A binder at this site on bacterial cyclic pyranopterin monophosphate synthase faces a mixed chemical problem. The exposed strands and neighbouring loops place acidic, basic and polar side chains among nonpolar ones, so covering the surface means displacing water from groups that then need new partners.

Target sequence: MSKLSHFDQDGQAHMVSVSDKADSHRKAIAGGTIHMLPDTLALIQQGNSKKGDVLGVARIAAIQAAKRCADLIPLCHPIALSHVSVDFAMDTKLNCIHCSVTVECTGKTGVEMEALTATSVALLTIYDMCKAVDRGMTISDIGLQEKLGGKSGHWKAKK

Starting binder, a nanobody: QVQLVESGGGLAKPGGSLRLSCVATGTLGRILLMGWYRQAPGKDRELVAEITSGGRTSYADSVKGRFTISRDDAKNAVYLQMSDLKSEDTAVYYCNIRDLKTVNERLPLYDYWGQGTRVTVSS

The two are predicted to dock like this:
Amino acid sequence: MSKLSHFDQDGQAHMVSVSDKADSHRKAIAGGTIHMLPDTLALIQQGNSKKGDVLGVARIAAIQAAKRCADLIPLCHPIALSHVSVDFAMDTKLNCIHCSVTVECTGKTGVEMEALTATSVALLTIYDMCKAVDRGMTISDIGLQEKLGGKSGHWKAKK
Amino acid sequence: QVQLVESGGGLAKPGGSLRLSCVATGTLGRILLMGWYRQAPGKDRELVAEITSGGRTSYADSVKGRFTISRDDAKNAVYLQMSDLKSEDTAVYYCNIRDLKTVNERLPLYDYWGQGTRVTVSS
Repeated sequence: MSKLSHFDQDGQAHMVSVSDKADSHRKAIAGGTIHMLPDTLALIQQGNSKKGDVLGVARIAAIQAAKRCADLIPLCHPIALSHVSVDFAMDTKLNCIHCSVTVECTGKTGVEMEALTATSVALLTIYDMCKAVDRGMTISDIGLQEKLGGKSGHWKAKK
Repeated sequence: QVQLVESGGGLAKPGGSLRLSCVATGTLGRILLMGWYRQAPGKDRELVAEITSGGRTSYADSVKGRFTISRDDAKNAVYLQMSDLKSEDTAVYYCNIRDLKTVNERLPLYDYWGQGTRVTVSS
């Protein structure tokens, strides 16, 4: 039976020790989706080619959030990140925006939480910037898509 | 190279049933939407049914209550159970998928189409 690593033998929360691990290259990709009205998506598309671009602000917010993951997720180790990349796809068929965040480091623990946190903040930033015209937007499908490195090796989400 | 392989078409009598299948192979990302379209002779291609990755379905009014779409993500497959077939259901049926890939940290969206499978409903 697998046990939850964030609880010690007395059932208390702790930050898991990594002191005996070697540094290695680590990568994680997370994604998520925000759904909106067609008119809201059209406004974002129109602004995406101009200054004051909603997706540009969301990209910067995601990058900052990846760096601050340990401040938000209490049992995560602070990690020096070597790369953060964010992309968006606007889907006019499904009236949504898909986000992907890639995070890399060289270190003793993985960057899955950094990728997930960055994805979450990107989508929240889109919500915040567009809520005046669409309070009904919903966020869905935030999840890890792929990770590389460490003892657990390569993992990829099923479709 | 994504390939959609359709099967299950053929001849049916009015009131009969057919089950269409479509299996996607190749390098796929996250399949956001799977669906069936049809094109009768002399008509434009029309949506018949579609199903999202979350399981939400949408049907053309002409098939509601008679057709059921489903998907099997483990097999990258989509199915259309057609019941109470009518002569106006005669058409070539096309499988369509909308795939979101991650390529060099970019998120391209792709639409793929099958070659079609013929359904004929006649006495």

Residues are numbered sequentially along each chain, not by an antibody scheme; CDR1, CDR2 and CDR3 are the binder's variable loops. All structures and binding changes here are computational predictions, not experimental observations. Each variant alters the reference, meaning the best binder so far.

## Variant 1

Problem: Could changing arginine 30 to isoleucine, leucine 107 to isoleucine and leucine 109 to valine weaken the interaction?

Solution: Yes, it is predicted to weaken greatly. In the reference, binder Arg30 forms a salt bridge with target Asp141, Leu107 lies across the target's strands with a backbone hydrogen bond to Asp87, and Leu109 rests on target Ala89 and Asp91. The variant cannot be placed reliably, and no single replacement can be blamed.

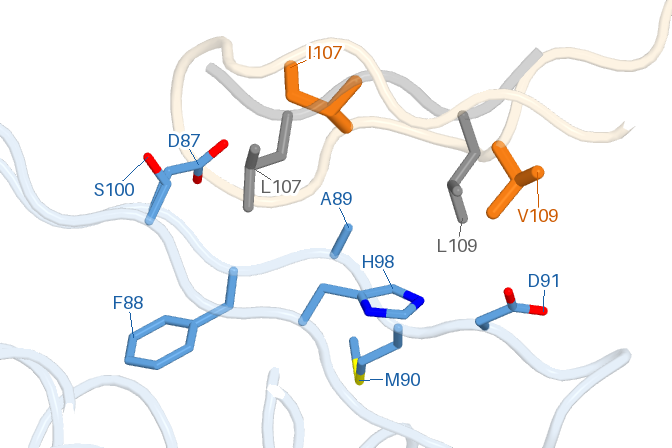
Leucine 107 to isoleucine and leucine 109 to valine (old gray, new orange), overlaid on the reference pose near target Asp87, Ala89 and His98 (blue). Throughout, dashed lines are the polar contacts of just the one model drawn; the description keeps to bonds found in a majority of the models.

## Variant 2

Problem: Does leucine 32 to lysine weaken or strengthen the association?

Solution: Neither, in the model, so the reference stays. This CDR1 residue keeps touching target His98 but trades target Leu94 for a salt bridge to Asp141. Meanwhile binder Arg30 loses Asp141, and binder Arg106 loses its salt bridge to target Asp87. One positive group may simply be substituting for another.

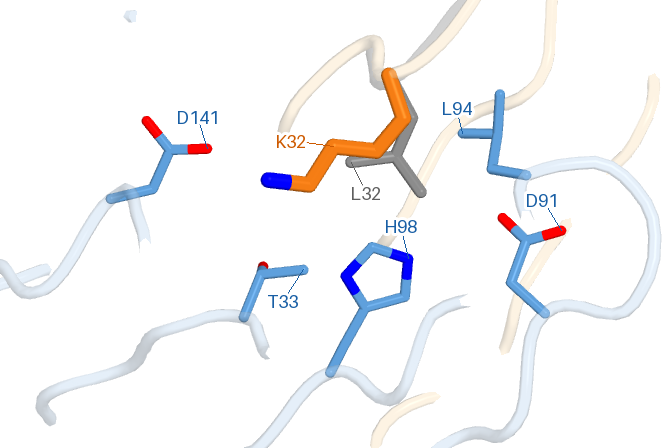
Leucine 32 to lysine, near target Leu94, His98 and Asp141.

## Variant 3

Problem: Do leucine 28 to alanine and glutamate 105 to aspartate raise, lower or preserve binding?

Solution: They preserve predicted binding and are not kept. CDR1 position 28 loses a glancing contact with target Lys159. In CDR3, the shorter acid still hydrogen-bonds to target His83 but no longer to Ser85, and remains near the target's like-charged Glu104. A new hydrogen bond from binder Thr102 to target Ser100 may compensate.

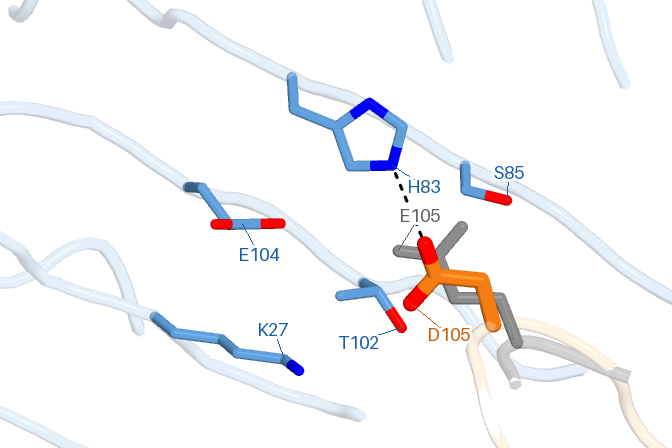
Glutamate 105 to aspartate, near target His83, Ser85 and Glu104.

## Variant 4

Problem: Would arginine 30 to methionine compromise the binder's hold?

Solution: Yes, the predicted hold is far weaker, with no dependable bound structure. Methionine is long and flexible but uncharged, which suggests that this CDR1 position needs arginine's attraction to target Asp141.

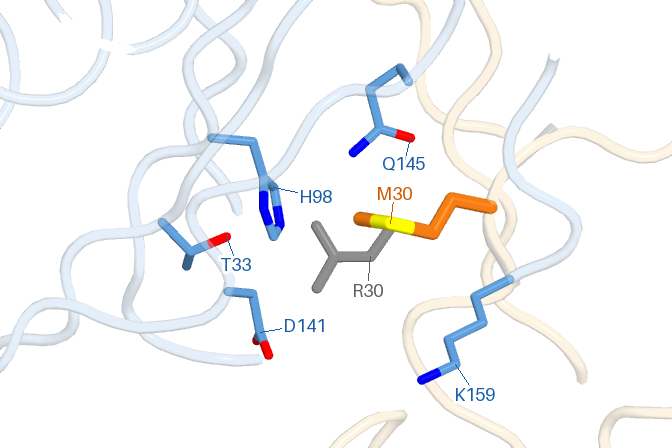
Arginine 30 to methionine, near target Thr33, Asp141 and Lys159.

## Variant 5

Problem: Is binding impaired by lysine 101 to leucine with leucine 109 to isoleucine?

Solution: No, predicted binding improves, and this becomes the reference. In CDR3, neither side chain at 101 steadily touches the target, while Ile109 meets target Ala89 and Asp91 as leucine does. Binder Arg30 and Thr102 gain hydrogen bonds to target Thr33 and Ser100, respectively. These may help, but neither replacement can be credited alone.

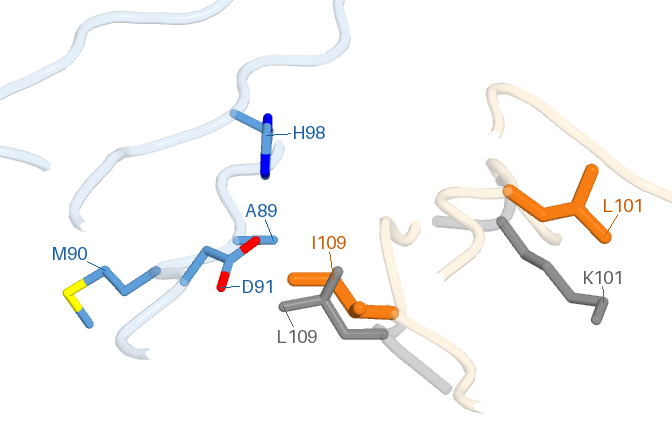
Lysine 101 to leucine and leucine 109 to isoleucine, with target Ala89 and Asp91.

## Variant 6

Problem: Would combining arginine 30 to glycine, leucine 33 to aspartate and isoleucine 109 to valine give better or worse binding?

Solution: Far worse than the reference, the model predicts, and no convincing pose emerges. Glycine removes the side chain that reaches target Thr33 and Asp141, aspartate puts charge where CDR1 covers target Lys93 and Leu94, and valine shortens the residue over target Ala89. Any of these could contribute.

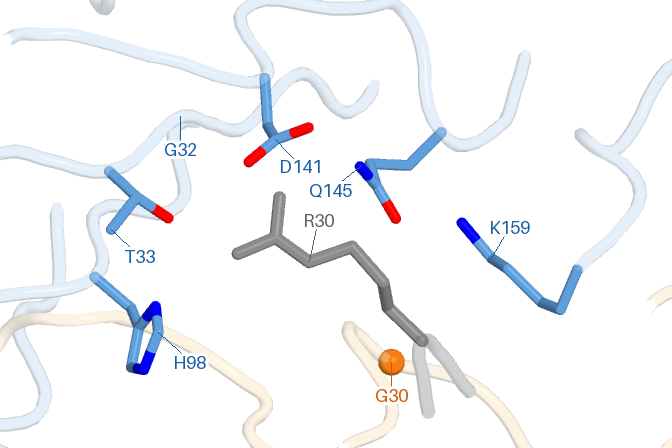
Arginine 30 to glycine, overlaid on the reference pose near target Thr33 and Asp141.

## Variant 7

Problem: Could arginine 30 to phenylalanine weaken the interaction?

Solution: Yes, a large weakening is expected, and the binder's placement becomes uncertain. The ring can neither donate arginine's hydrogen bond to target Thr33 nor complement the charge of Asp141. Bulk alone appears insufficient here.

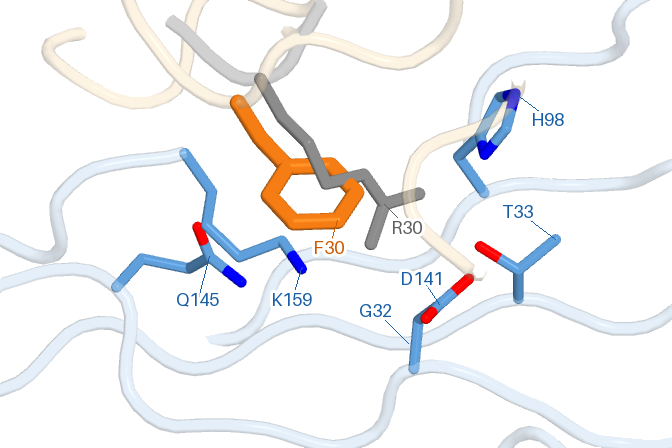
Arginine 30 to phenylalanine, near target Thr33 and Asp141.

## Variant 8

Problem: Does arginine 106 to asparagine with isoleucine 109 to histidine weaken or strengthen the association?

Solution: It sharply weakens the modelled association, leaving no trustworthy pose. Binder Arg106 only grazes target Asp87 in this reference, so suspicion falls on the polar ring replacing Ile109 against target Ala89 and Asp91, although the effects are not separated.

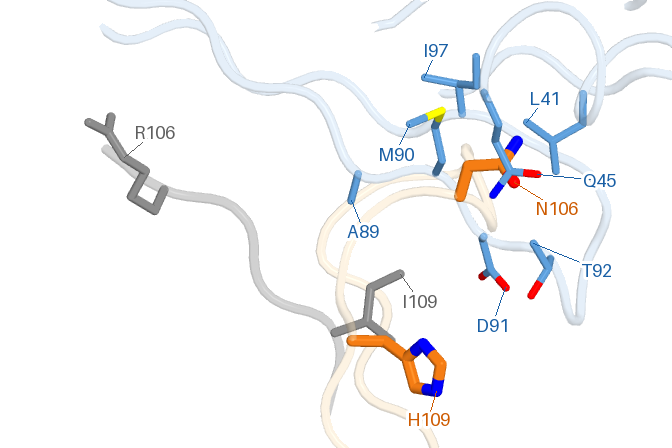
Arginine 106 to asparagine and isoleucine 109 to histidine, overlaid on the reference pose with target Ala89 and Asp91.

## Variant 9

Problem: Do leucine 32 to tyrosine, arginine 106 to asparagine and isoleucine 109 to asparagine raise, lower or preserve binding?

Solution: They lower predicted binding greatly. Tyrosine might crowd target His98, which binder Leu32 touches, and asparagine may suit the methyl group of target Ala89 less well than Ile109 does. Without a reliable structure, both ideas remain conjecture.

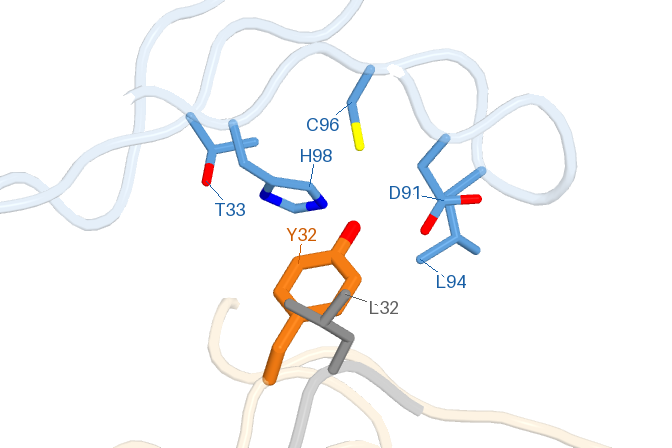
Leucine 32 to tyrosine, near target Leu94 and His98.

## Variant 10

Problem: Would serine 53 to alanine, arginine 56 to serine and threonine 102 to leucine compromise the hold?

Solution: Unlikely; the hold is predicted to tighten, and all three carry forward. Binder position 102 exchanges its hydrogen bond to target Ser100 for nonpolar contact with target Ile29. In CDR2, position 53 loses a faint touch on target Asp141, and 56 has no steady contact before or after. Covering Ile29 is a plausible cause, though it is not tested alone.

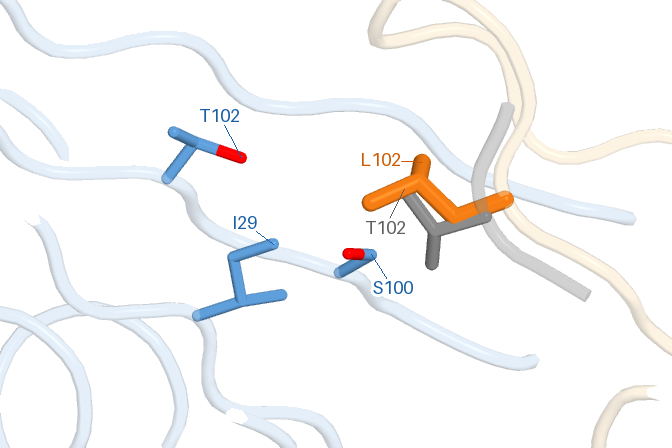
Binder threonine 102 to leucine, near target Ile29, Ser100 and Thr102.

## Variant 11

Problem: Is binding impaired by isoleucine 109 to valine alone?

Solution: Yes, severely, according to the model. Isoleucine sits against target Ala89 and Asp91, whereas valine, one carbon smaller, scarcely reaches Ala89. Binder Asp73 also loses contact with target Lys159. Reach seems to matter at 109, since both leucine and isoleucine serve.

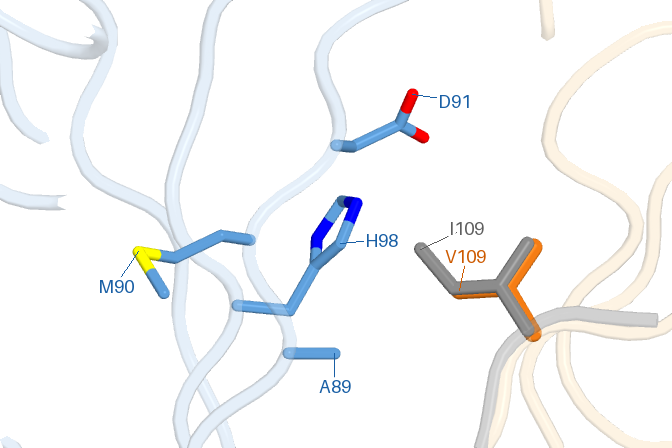
Isoleucine 109 to valine, near target Ala89 and Asp91.

## Variant 12

Problem: Would a variant with leucine 107 to asparagine and isoleucine 109 to methionine bind better or worse?

Solution: It is predicted to bind far worse, with no well-defined pose. Binder Leu107 spans target Asp87, Ala89, His98, Cys99 and Ser100, a patch that polar asparagine probably covers poorly. Unbranched methionine may also fit badly at 109.

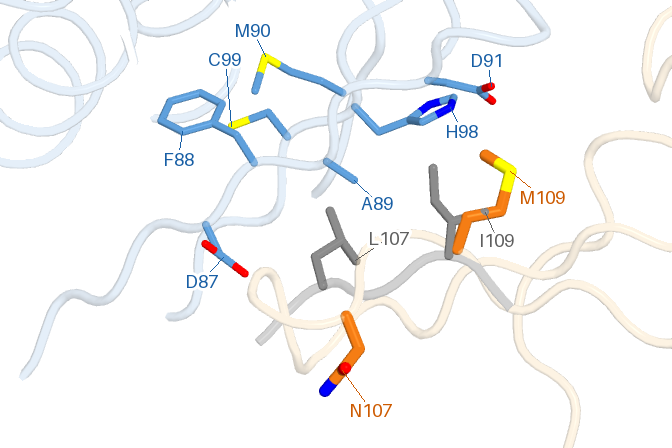
Leucine 107 to asparagine and isoleucine 109 to methionine, overlaid on the reference pose near target Asp87, Ala89 and His98.

## Variant 13

Problem: Could glutamate 50 to tryptophan weaken the interaction?

Solution: Yes, it is expected to. This CDR2 residue gives up a salt bridge with target Lys93 and leans on target Leu94, which binder Leu33 no longer touches. A new hydrogen bond from binder Tyr37 to Lys93 apparently does not make up the loss.

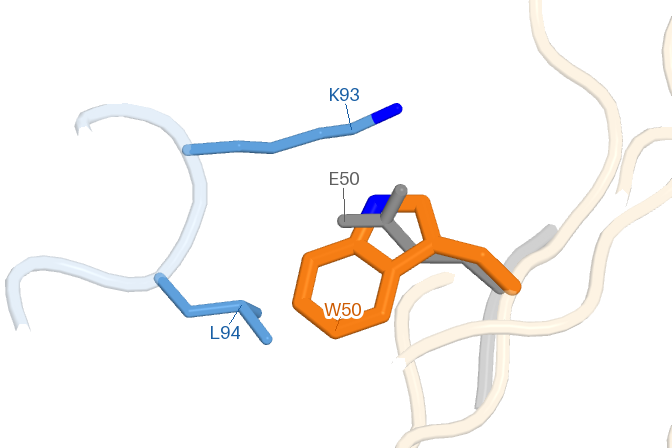
Glutamate 50 to tryptophan, near target Lys93 and Leu94.

## Variant 14

Problem: Does proline 108 to arginine weaken or strengthen the association?

Solution: It strengthens the predicted association and joins the reference. Proline has no steady target contact, while arginine brushes target Asp87, and neighbouring binder Leu107 gains contact with target Phe88. Charge attraction or a freer CDR3 backbone could be responsible.

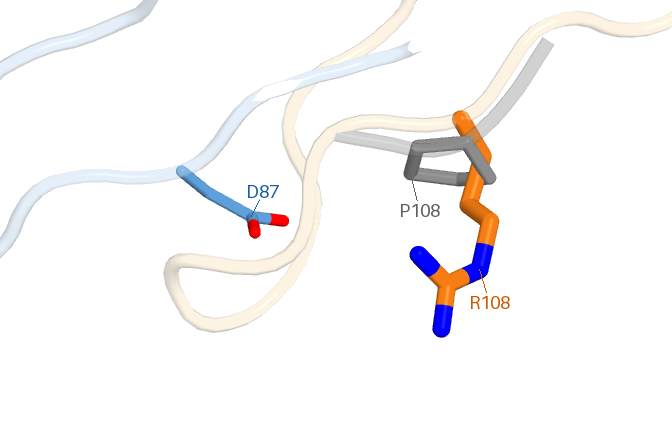
Proline 108 to arginine, near target Asp87.

## Variant 15

Problem: Does arginine 98 to leucine raise, lower or preserve binding?

Solution: It lowers computed binding. This CDR3 position still touches target Lys93 but loses its salt bridge to target Asp91. That loss probably outweighs the hydrogen bond that binder Tyr37 gains to Lys93.

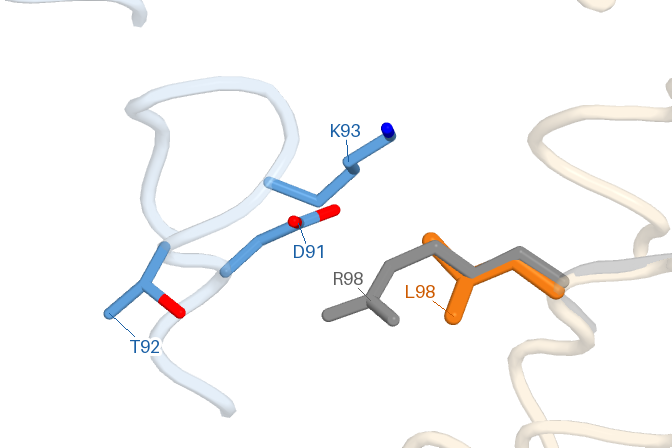
Arginine 98 to leucine, near target Asp91 and Lys93.

## What this target wants

The best design is variant 14, predicted to bind far better than the start. Its replacements give it Ala53, Ser56, Leu101, Leu102, Arg108 and Ile109.

Final sequence: QVQLVESGGGLAKPGGSLRLSCVATGTLGRILLMGWYRQAPGKDRELVAEITAGGSTSYADSVKGRFTISRDDAKNAVYLQMSDLKSEDTAVYYCNIRDLLLVNERLRIYDYWGQGTRVTVSS

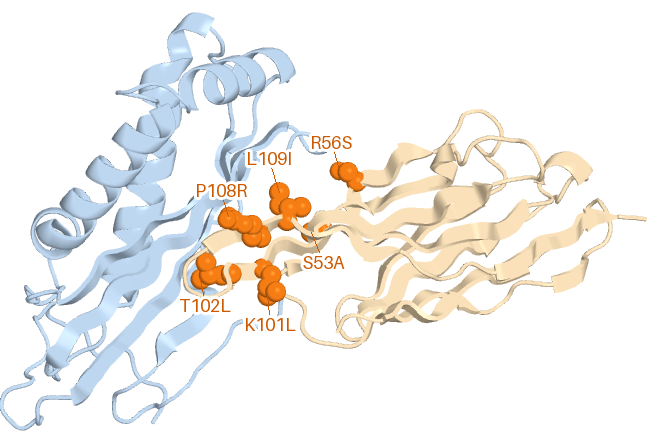
The final complex, with the target pale blue, the binder pale orange and side chains that differ from the start as orange spheres.

The predictions favor branched nonpolar CDR3 side chains on the target's strands: Leu107 across the patch around target Ala89 and His98, isoleucine or leucine at 109 over Ala89 and Asp91, and possibly Leu102 against target Ile29.

Around these, they favor complementary charges: binder Arg30 with target Asp141, binder Arg98 with target Asp91, binder Glu50 with target Lys93 and, more loosely, binder Arg108 near target Asp87. Lysine at binder position 32 and a shorter acid at 105 appear tolerated.

The clearest things to avoid are nonpolar replacements at binder positions 30, 50 and 98, and shortening 109 to valine. Polar residues at 33, 107 and 109 also look unfavorable, though that evidence comes only from combined replacements.